Nanobody substitutions against a Microbulbifer excisionase-family DNA-binding protein

The surface covered by the nanobody was a patch of helix and neighbouring strands, bordered by loops, where nonpolar side chains lay among charged and polar ones. It belonged to an excisionase-family DNA binding domain-containing protein from Microbulbifer. All structures were modelled, and all effects on binding were predicted from those models rather than measured.

Target sequence: MASNTAPLRDAGINPEELLECAAECIHAQHWDQSAQLSADEVELLSRRGARVVTDPAVRRRLVLRMSAEYGVICADALSQQQAADYLGVSQSRVRQRLLEGSLFAIQHLGERLLPRFQFEGGQSLPHLAPILRTLGAEAHPLRVFRFFGMPNADLQDADSNPMSVRDWLISGGSLEPMLKLAEDT

Starting nanobody: QVQLVESGGGLAKPGGSLRLSCVATGTLNKILAVGWYRQAPGKDRELVAEIIGEDLIDYADSVKGRFTISRDDAKNAVYLQMSDLKSEDTAVYYCNIITRASPEDPTKRDDYWGQGTRVTVSS

Modelled complex:
């Protein structure tokens, strides 16, 4: 493999941990040449509308990109104990927030992982709970990650640069436009 | 009125298996979490296994790899498959189901408990 991992380390990502998470994702999802994709996964891979990718090499590359994205999020995520420590609360309180839908977790290889997108400055994001509830408990985790993390042309800072939902909320942006965006996802 | 009916307890030998079942009677609102708890004589009730939402599963360290929780929402049922039973698993086992209490307020919940089913593991 002729690869340069410096960009990963520059971003603070351990390349070996990323590969392990991505490999486990591929294994757990049974993604191989014969694997069927769920409707959600097809939509995530086919971001150019409703078209289905039929070229096996292109399909394989898109699945690899999705698995790598998921692997990065898992490798960077907090365990339930780490999230409790970060927020300055008990693990029982984190559990209660999962029940309330006021924190987001994924199940990965026997562990509850809480992705970092939802945290800032020792706190969860402003307005996190109502936005998560609007996205819905059945939303694919990658859809949730992309909603908060990808720049959105409809959200602009003072210099007219696109903002992510995460940055909008941290900057004190209001909830109502975010609920509308979450409904359209 | 909702009632939880547990079954499947009894006497087992070390290394044996039991399957606990819990079925809710009546109509349940949306299930938010299900779980199994146990209480041995003279001890506090402790969590054995739970599912939050559809897939956020947790087990007590003492039962990891030996017990499996599952649910069947069509039957309003919760199960605990217990394998490789040990004498320290002797306890009364209680089913717990948490549901949404109000569609208007997502923080309001109803918390249902079964009457318990006894599991005894002895040589």
């Amino acid at each position: 493999m002729a690869s340069n991992t410096a960009p990963l380390r520059d971003a603070g990502i351990n390349p070996e941990e990323l590969l392990e998470c991505a490999a486990e994702c591929i294994h757990a999802q049974h993604w191989d040449q014969s694997a069927q994709l769920s409707a959600d996964e097809v939509e995530l891979l086919s971001r150019r509308g409703a078209r289905v990718v039929t070229d096996p090499a292109v399909r394989r590359r898109l699945v690899l990109r999705m698995s790598a994205e998921y692997g990065v999020i898992c490798a960077d995520a907090l365990s339930q104990q780490q999230a409790a420590d970060y927020l300055g609360v008990s693990q029982s309180r984190v559990r209660q927030r999962l029940l309330e839908g006021s924190l987001f977790a994924i199940q990965h290889l026997g562990e509850r992982l809480l992705p970092r997108f939802q945290f800032e400055g020792g706190q969860s994001l402003p307005h996190l709970a109502p936005i998560l509830r609007t996205l819905g408990a059945e939303a694919h985790p990658l859809r949730v990650f992309r909603f908060f993390g990808m720049p959105n042309a409809d959200l602009q800072d003072a210099d007219s640069n696109p903002m992510s939902v995460r940055d909008w909320l941290i900057s004190g942006g209001s909830l109502e436009p975010m609920l509308k965006l979450a409904e359209d996802t | 009125q909702v009632q939880l009916v547990e079954s499947g307890g009894g006497l087992a030998k070390p290394g044996g298996s039991l399957r606990l079942s819990c079925v809710a009677t009546g109509t349940l609102n949306k299930i938010l979490a299900v779980g199994w708890y146990r209480q041995a004589p003279g001890k506090d009730r402790e969590l054995v296994a739970e599912i939050i939402g559809e897939d956020l599963i947790d087990y007590a360290d003492s039962v990891k790899g030996r017990f499996t929780i599952s649910r069947d929402d069509a039957k309003n049922a919760v199960y605990l498959q217990m394998s490789d039973l040990k004498s320290e698993d002797t306890a009364v086992y209680y089913c717990n189901i948490i549901t949404r209490a109000s569609p208007e307020d997502p923080t309001k919940r109803d918390d249902y408990w079964g009457q318990g089913t006894r599991v005894t593991v002895s040589s």

Residues were numbered sequentially along each chain, not by an antibody scheme. Each step was made on the best design so far, called the reference, and compared with it.

In the starting model, CDR2 supplied most of the interface. Binder Glu50 paired with target Arg95 and Arg112, while binder Ile52 rested against target Leu98, Leu99 and Arg112. Binder Leu56 and Ile57 lay along the target strands. In CDR3, Pro106 met target Arg133, and Arg109 hydrogen-bonded to target Gln96.

Step 1. E50Y greatly reduced predicted binding. Binder Glu50 had formed salt bridges with target Arg95 and Arg112, and with tyrosine there the nanobody could not be placed reliably. A bulky, neutral ring was probably a poor replacement for a carboxylate beside these positive side chains.

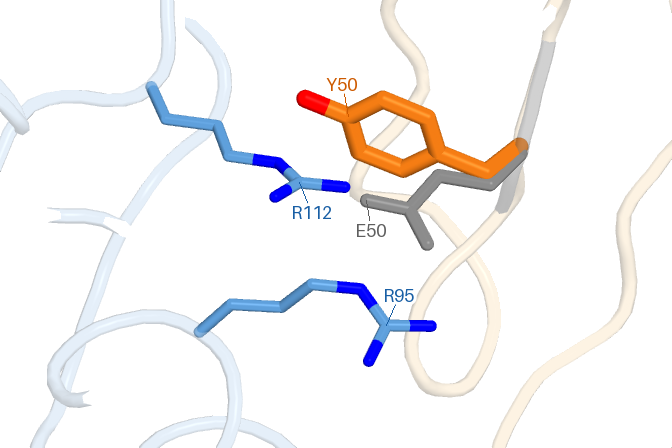
E50Y overlaid on the earlier pose, with the old side chain in gray, the new one in orange, and target Arg95 and Arg112 in blue. In every panel, a dashed line is a polar contact in that particular model; some don't hold up in repeat predictions, and the text doesn't count them.

Step 2. E50D with I52E also caused a large reduction in predicted binding. No dependable binding mode emerged. Aspartate kept the charge of binder Glu50 but shortened its reach toward the target arginines, while glutamate at binder position 52 put a charge where isoleucine had met target Leu98 and Leu99. Either change could have been responsible.

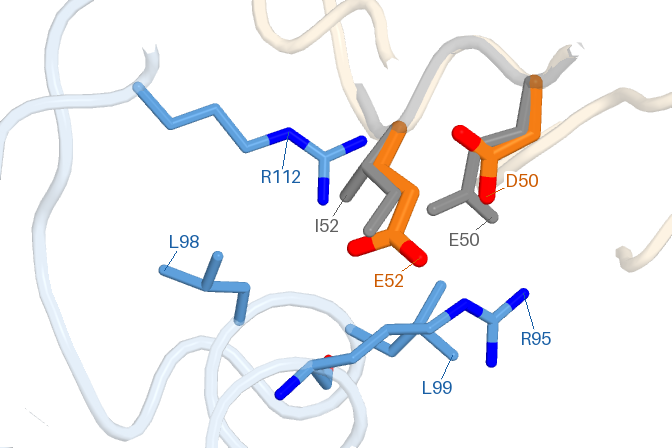
E50D and I52E overlaid on the earlier pose, with target Arg95, Leu98, Leu99 and Arg112.

Step 3. E50Q and P106E together reduced predicted binding. The placement of the variant was uncertain. Glutamine preserved the approximate shape of binder Glu50 but lacked the charge needed for its salt bridges. The new CDR3 glutamate might in principle have paired with target Arg133, but it also removed a proline that had rested there. The separate effects were not resolved.

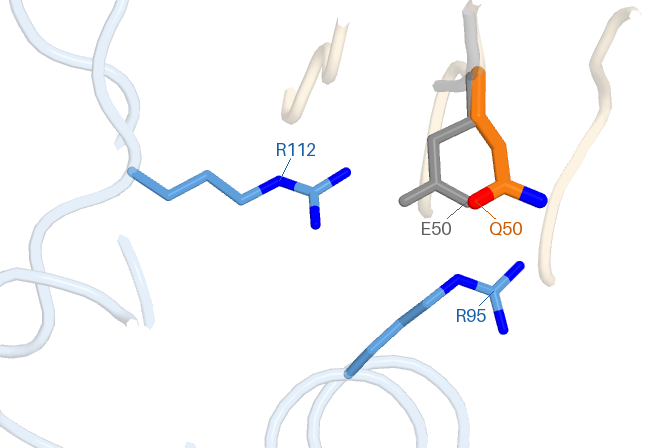
E50Q superimposed on the earlier pose, beside target Arg95 and Arg112.

Step 4. With L32P in CDR1 and I98H in CDR3, predicted binding was sharply reduced. Binder Leu32 had only grazed target Leu99, and binder Ile98 had made light contact with target Arg95 and Leu99, yet the variant had no convincing pose. Such slight contacts did not explain the loss. Proline's backbone restriction or histidine's polarity may have disturbed the loops themselves.

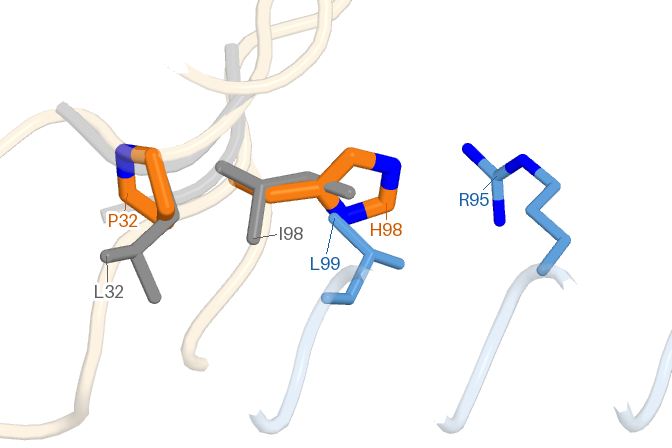
L32P and I98H overlaid on the earlier pose, with target Arg95 and Leu99.

Step 5. L56F with D58Y, both in CDR2, strongly reduced predicted binding. Binder Leu56 had nestled against target Ala105, Ile106, Gln107 and Arg112, with a backbone hydrogen bond to Arg112, whereas binder Asp58 had only brushed that arginine. The variant did not settle into a reliable position. The aromatic rings may have crowded the site, and losing a negative charge near the arginine may also have mattered.

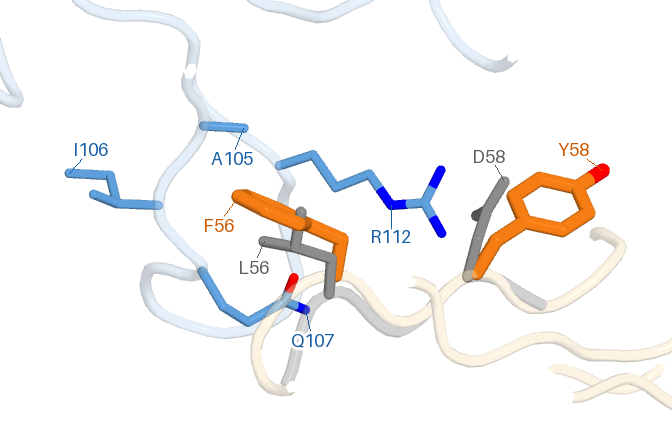
L56F and D58Y superimposed on the earlier pose, with target Ala105, Ile106, Gln107 and Arg112.

Step 6. L56N alone reduced predicted binding by a wide margin. Asparagine, close to leucine in size but polar, gave no trustworthy pose. Since it could in principle have kept the backbone hydrogen bond, the result suggested that the nonpolar side chain of binder Leu56 was itself important against the target strands.

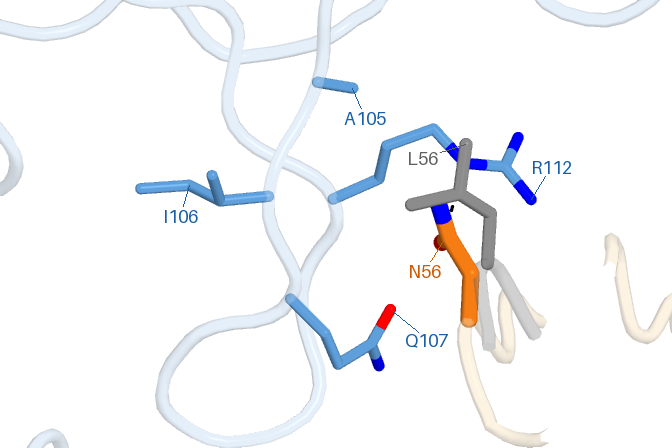
L56N with target Ala105, Ile106, Gln107 and Arg112.

Step 7. E104G, in CDR3, reduced predicted binding. Binder Glu104 had no persistent partner on the target, and the variant could not be positioned with confidence, so the contacts offered no explanation. Glycine may have loosened the loop that carried binder Pro106 and Arg109.

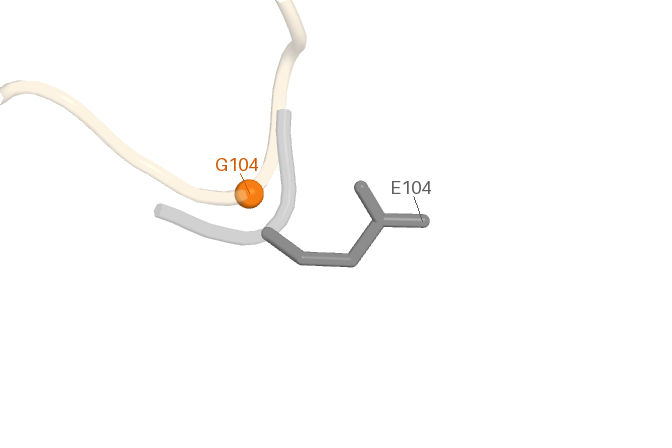
E104G, with no target residue near enough to be drawn.

Step 8. I98D with P106L left predicted binding essentially unchanged. The nanobody, however, adopted a different pose. Binder Asp98 hydrogen-bonded to target Ser90, where isoleucine had lightly touched target Arg95 and Leu99, and binder position 106 moved from target Arg133 to Arg93. This alternative arrangement offered no clear advantage, and the starting design remained the reference.

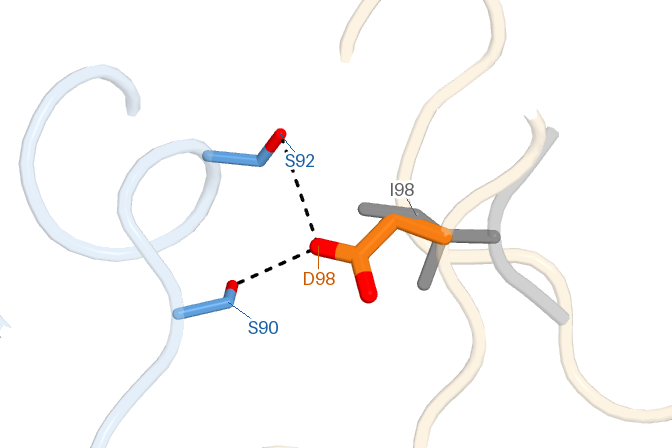
I98D with target Ser90 and Ser92, the old binder overlaid on the new pose.

Step 9. G53Q, in CDR2, improved predicted binding. Binder Gly53 had made no lasting contact, whereas glutamine just reached target Leu98. So light a touch hardly accounted for the gain, and replacing a flexible glycine may also have steadied the loop between binder Ile52 and Leu56. G53Q was carried forward in the new reference.

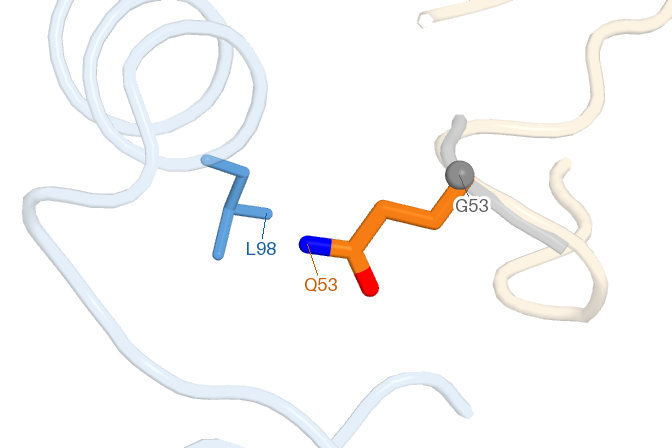
G53Q beside target Leu98.

Step 10. After P106Y and T107S, predicted binding was about unchanged. Binder Tyr106 lay against target Arg133 as proline had, but binder Ser107 lost the contact that threonine had made with target Glu100. Binder Glu54 also came close to target Glu138, a pairing of like charges. Gains and losses may have cancelled, or all may have been small. Neither substitution was kept from this step.

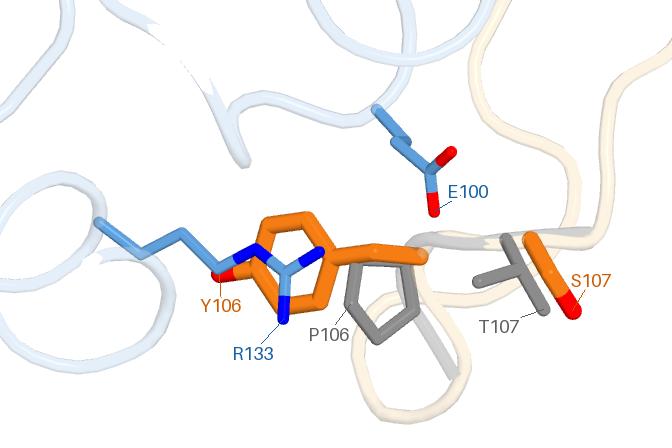
P106Y and T107S with target Glu100 and Arg133.

Step 11. D55Y with R109L reduced predicted binding. Binder Asp55 had skimmed target Gln107, and in this reference binder Arg109 had only loose contact with target Gln96, Leu99 and Glu100. In the variant, Tyr55 hydrogen-bonded to the backbone of target Ala105, Leu109 leaned on target Leu99, and binder Gln53 gained a hydrogen bond to that leucine's backbone. These added contacts did not explain the decline, a reminder that a busier interface need not be a better one. The pair was dropped.

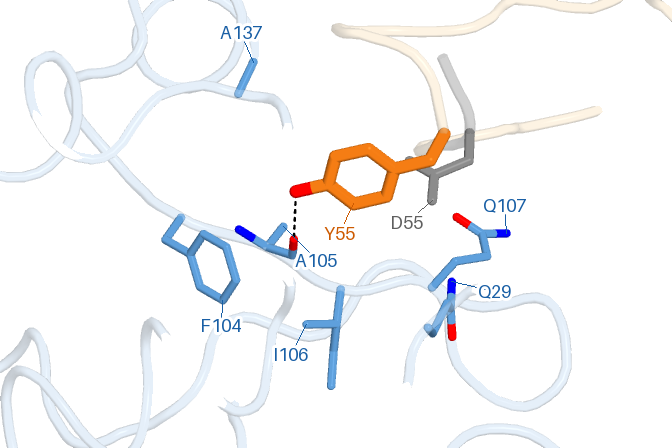
D55Y among target Gln29, Phe104, Ala105, Ile106, Gln107 and Ala137.

Step 12. E54R and D55N, neighbours in CDR2, improved predicted binding. Their own contacts hardly changed: binder position 54 had no stable partner before or after, and position 55 still only grazed target Gln107. Elsewhere, binder Arg109 gained a salt bridge with target Glu100. Making CDR2 less negative may have eased repulsion from target Glu138, which binder Glu54 had approached in step 10, although neither substitution was tested alone. Both joined G53Q in the reference.

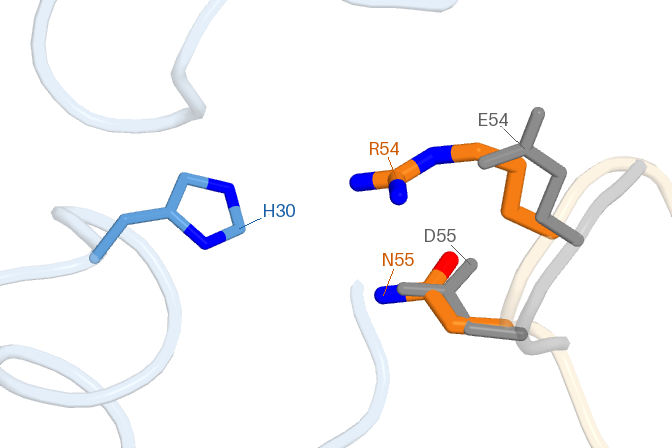
E54R and D55N with target His30.

Step 13. P106Y combined with R109M improved predicted binding. Binder Tyr106 reached target Glu100 as well as Arg133. Binder Met109 gave up the arginine's salt bridge but lay against target Leu99 and Glu100, while binder Ile52 lost its contact with target Leu98. Broader CDR3 packing around target Glu100 plausibly outweighed those losses. Unlike step 10, this variant retained binder Thr107, but it differed elsewhere too, so the credit could not be divided. Both substitutions entered the reference.

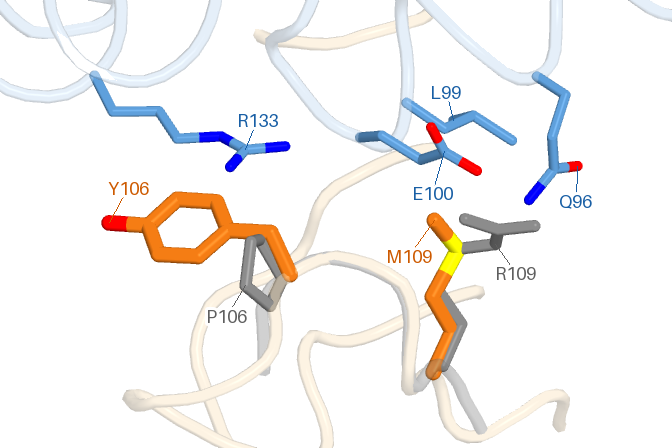
P106Y and R109M with target Gln96, Leu99, Glu100 and Arg133.

Step 14. L56H with T107K greatly reduced predicted binding. The model gave no reliable pose. Histidine replaced the binder leucine seated on the target strands, and lysine replaced the threonine resting on target Glu100. Although lysine could in principle have paired with that glutamate, the combination was rejected. Step 6 made the loss of Leu56 a likely cause, without excluding a cost from the lysine.

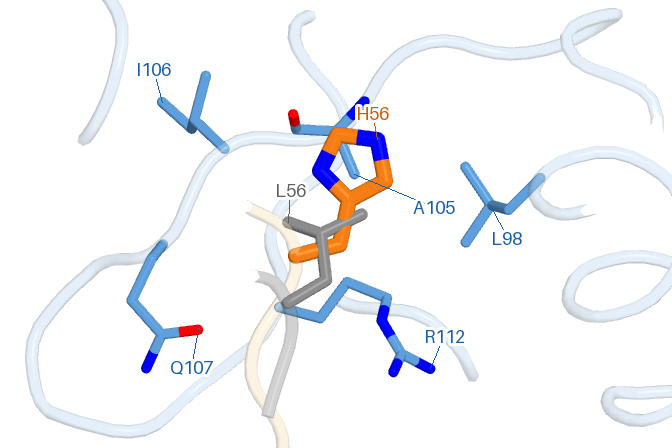
L56H with target Leu98, Ala105, Ile106, Gln107 and Arg112.

Step 15. I52E and M109Y brought a steep reduction in predicted binding. Binder Ile52 had contacted target Arg95, Leu99 and Arg112, and binder Met109 had covered target Leu99 and Glu100, but the variant's placement was unresolved. As in step 2, glutamate may have suited this partly nonpolar site poorly despite the nearby arginines. A rigid tyrosine may also have fitted less well than flexible methionine. The reference was retained.

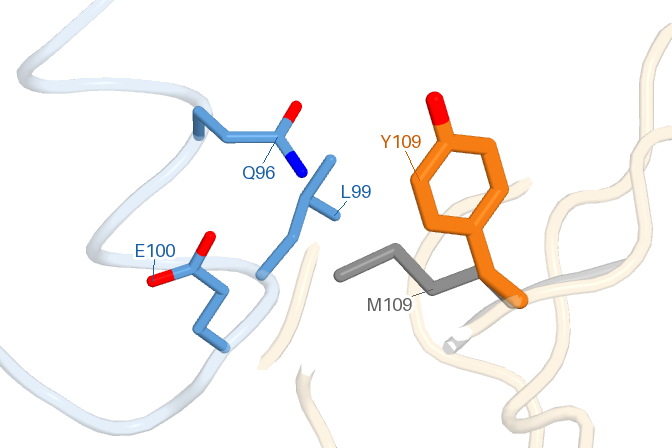
M109Y overlaid on the earlier pose, with target Gln96, Leu99 and Glu100.

Step 16. I57F left predicted binding effectively unchanged. Both isoleucine and phenylalanine at this CDR2 position made a backbone hydrogen bond to target Gln107. A contact made through the main chain probably depended little on which of these side chains was present. The substitution was not adopted.

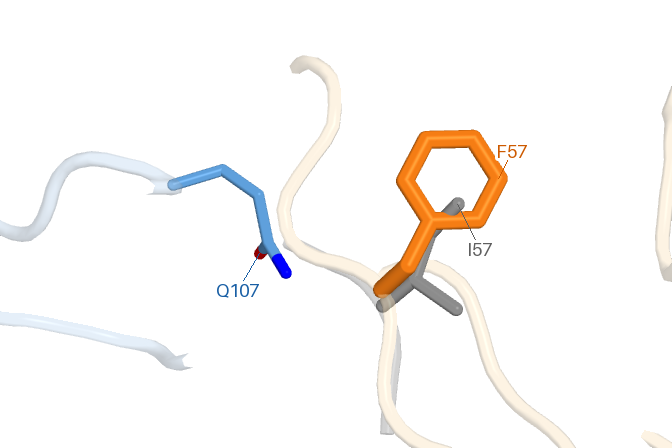
I57F beside target Gln107.

The best design overall came from step 13 and carried G53Q, E54R, D55N, P106Y and R109M. Its predicted binding was greatly improved over the start, and its interface was modelled with confidence. In the final model, binder Arg54 also formed a salt bridge with target Glu138, a contact not established when the arginine was introduced.

Final nanobody: QVQLVESGGGLAKPGGSLRLSCVATGTLNKILAVGWYRQAPGKDRELVAEIIQRNLIDYADSVKGRFTISRDDAKNAVYLQMSDLKSEDTAVYYCNIITRASPEDYTKMDDYWGQGTRVTVSS

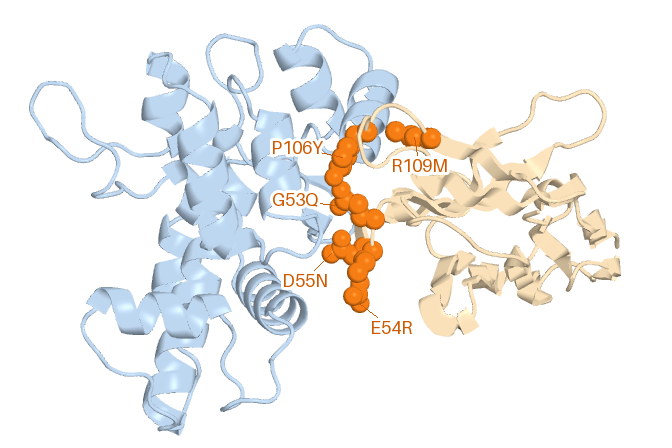
The whole final complex, with the target in pale blue, the binder in pale orange, and the side chains that differ from the start as orange spheres.

For this target, the predictions favored a CDR2 core of glutamate at binder position 50 to pair with target Arg95 and Arg112, isoleucine at 52 against target Leu99, and leucine at 56 on the target strands. Binder position 57 contributed through its backbone and accepted phenylalanine. Around that core, they favored glutamine at 53 and the less acidic pair Arg54 and Asn55, with the arginine facing target Glu138. In CDR3, they favored Tyr106, Thr107 and Met109 as a set, covering target Leu99, Glu100 and Arg133. The clearest binder changes to avoid were tyrosine at 50, asparagine at 56 and glycine at 104, each unfavorable alone, and the pairs L32P with I98H and D55Y with R109L also fared poorly. Every variant that replaced binder Glu50, Ile52 or Leu56 had reduced predicted binding.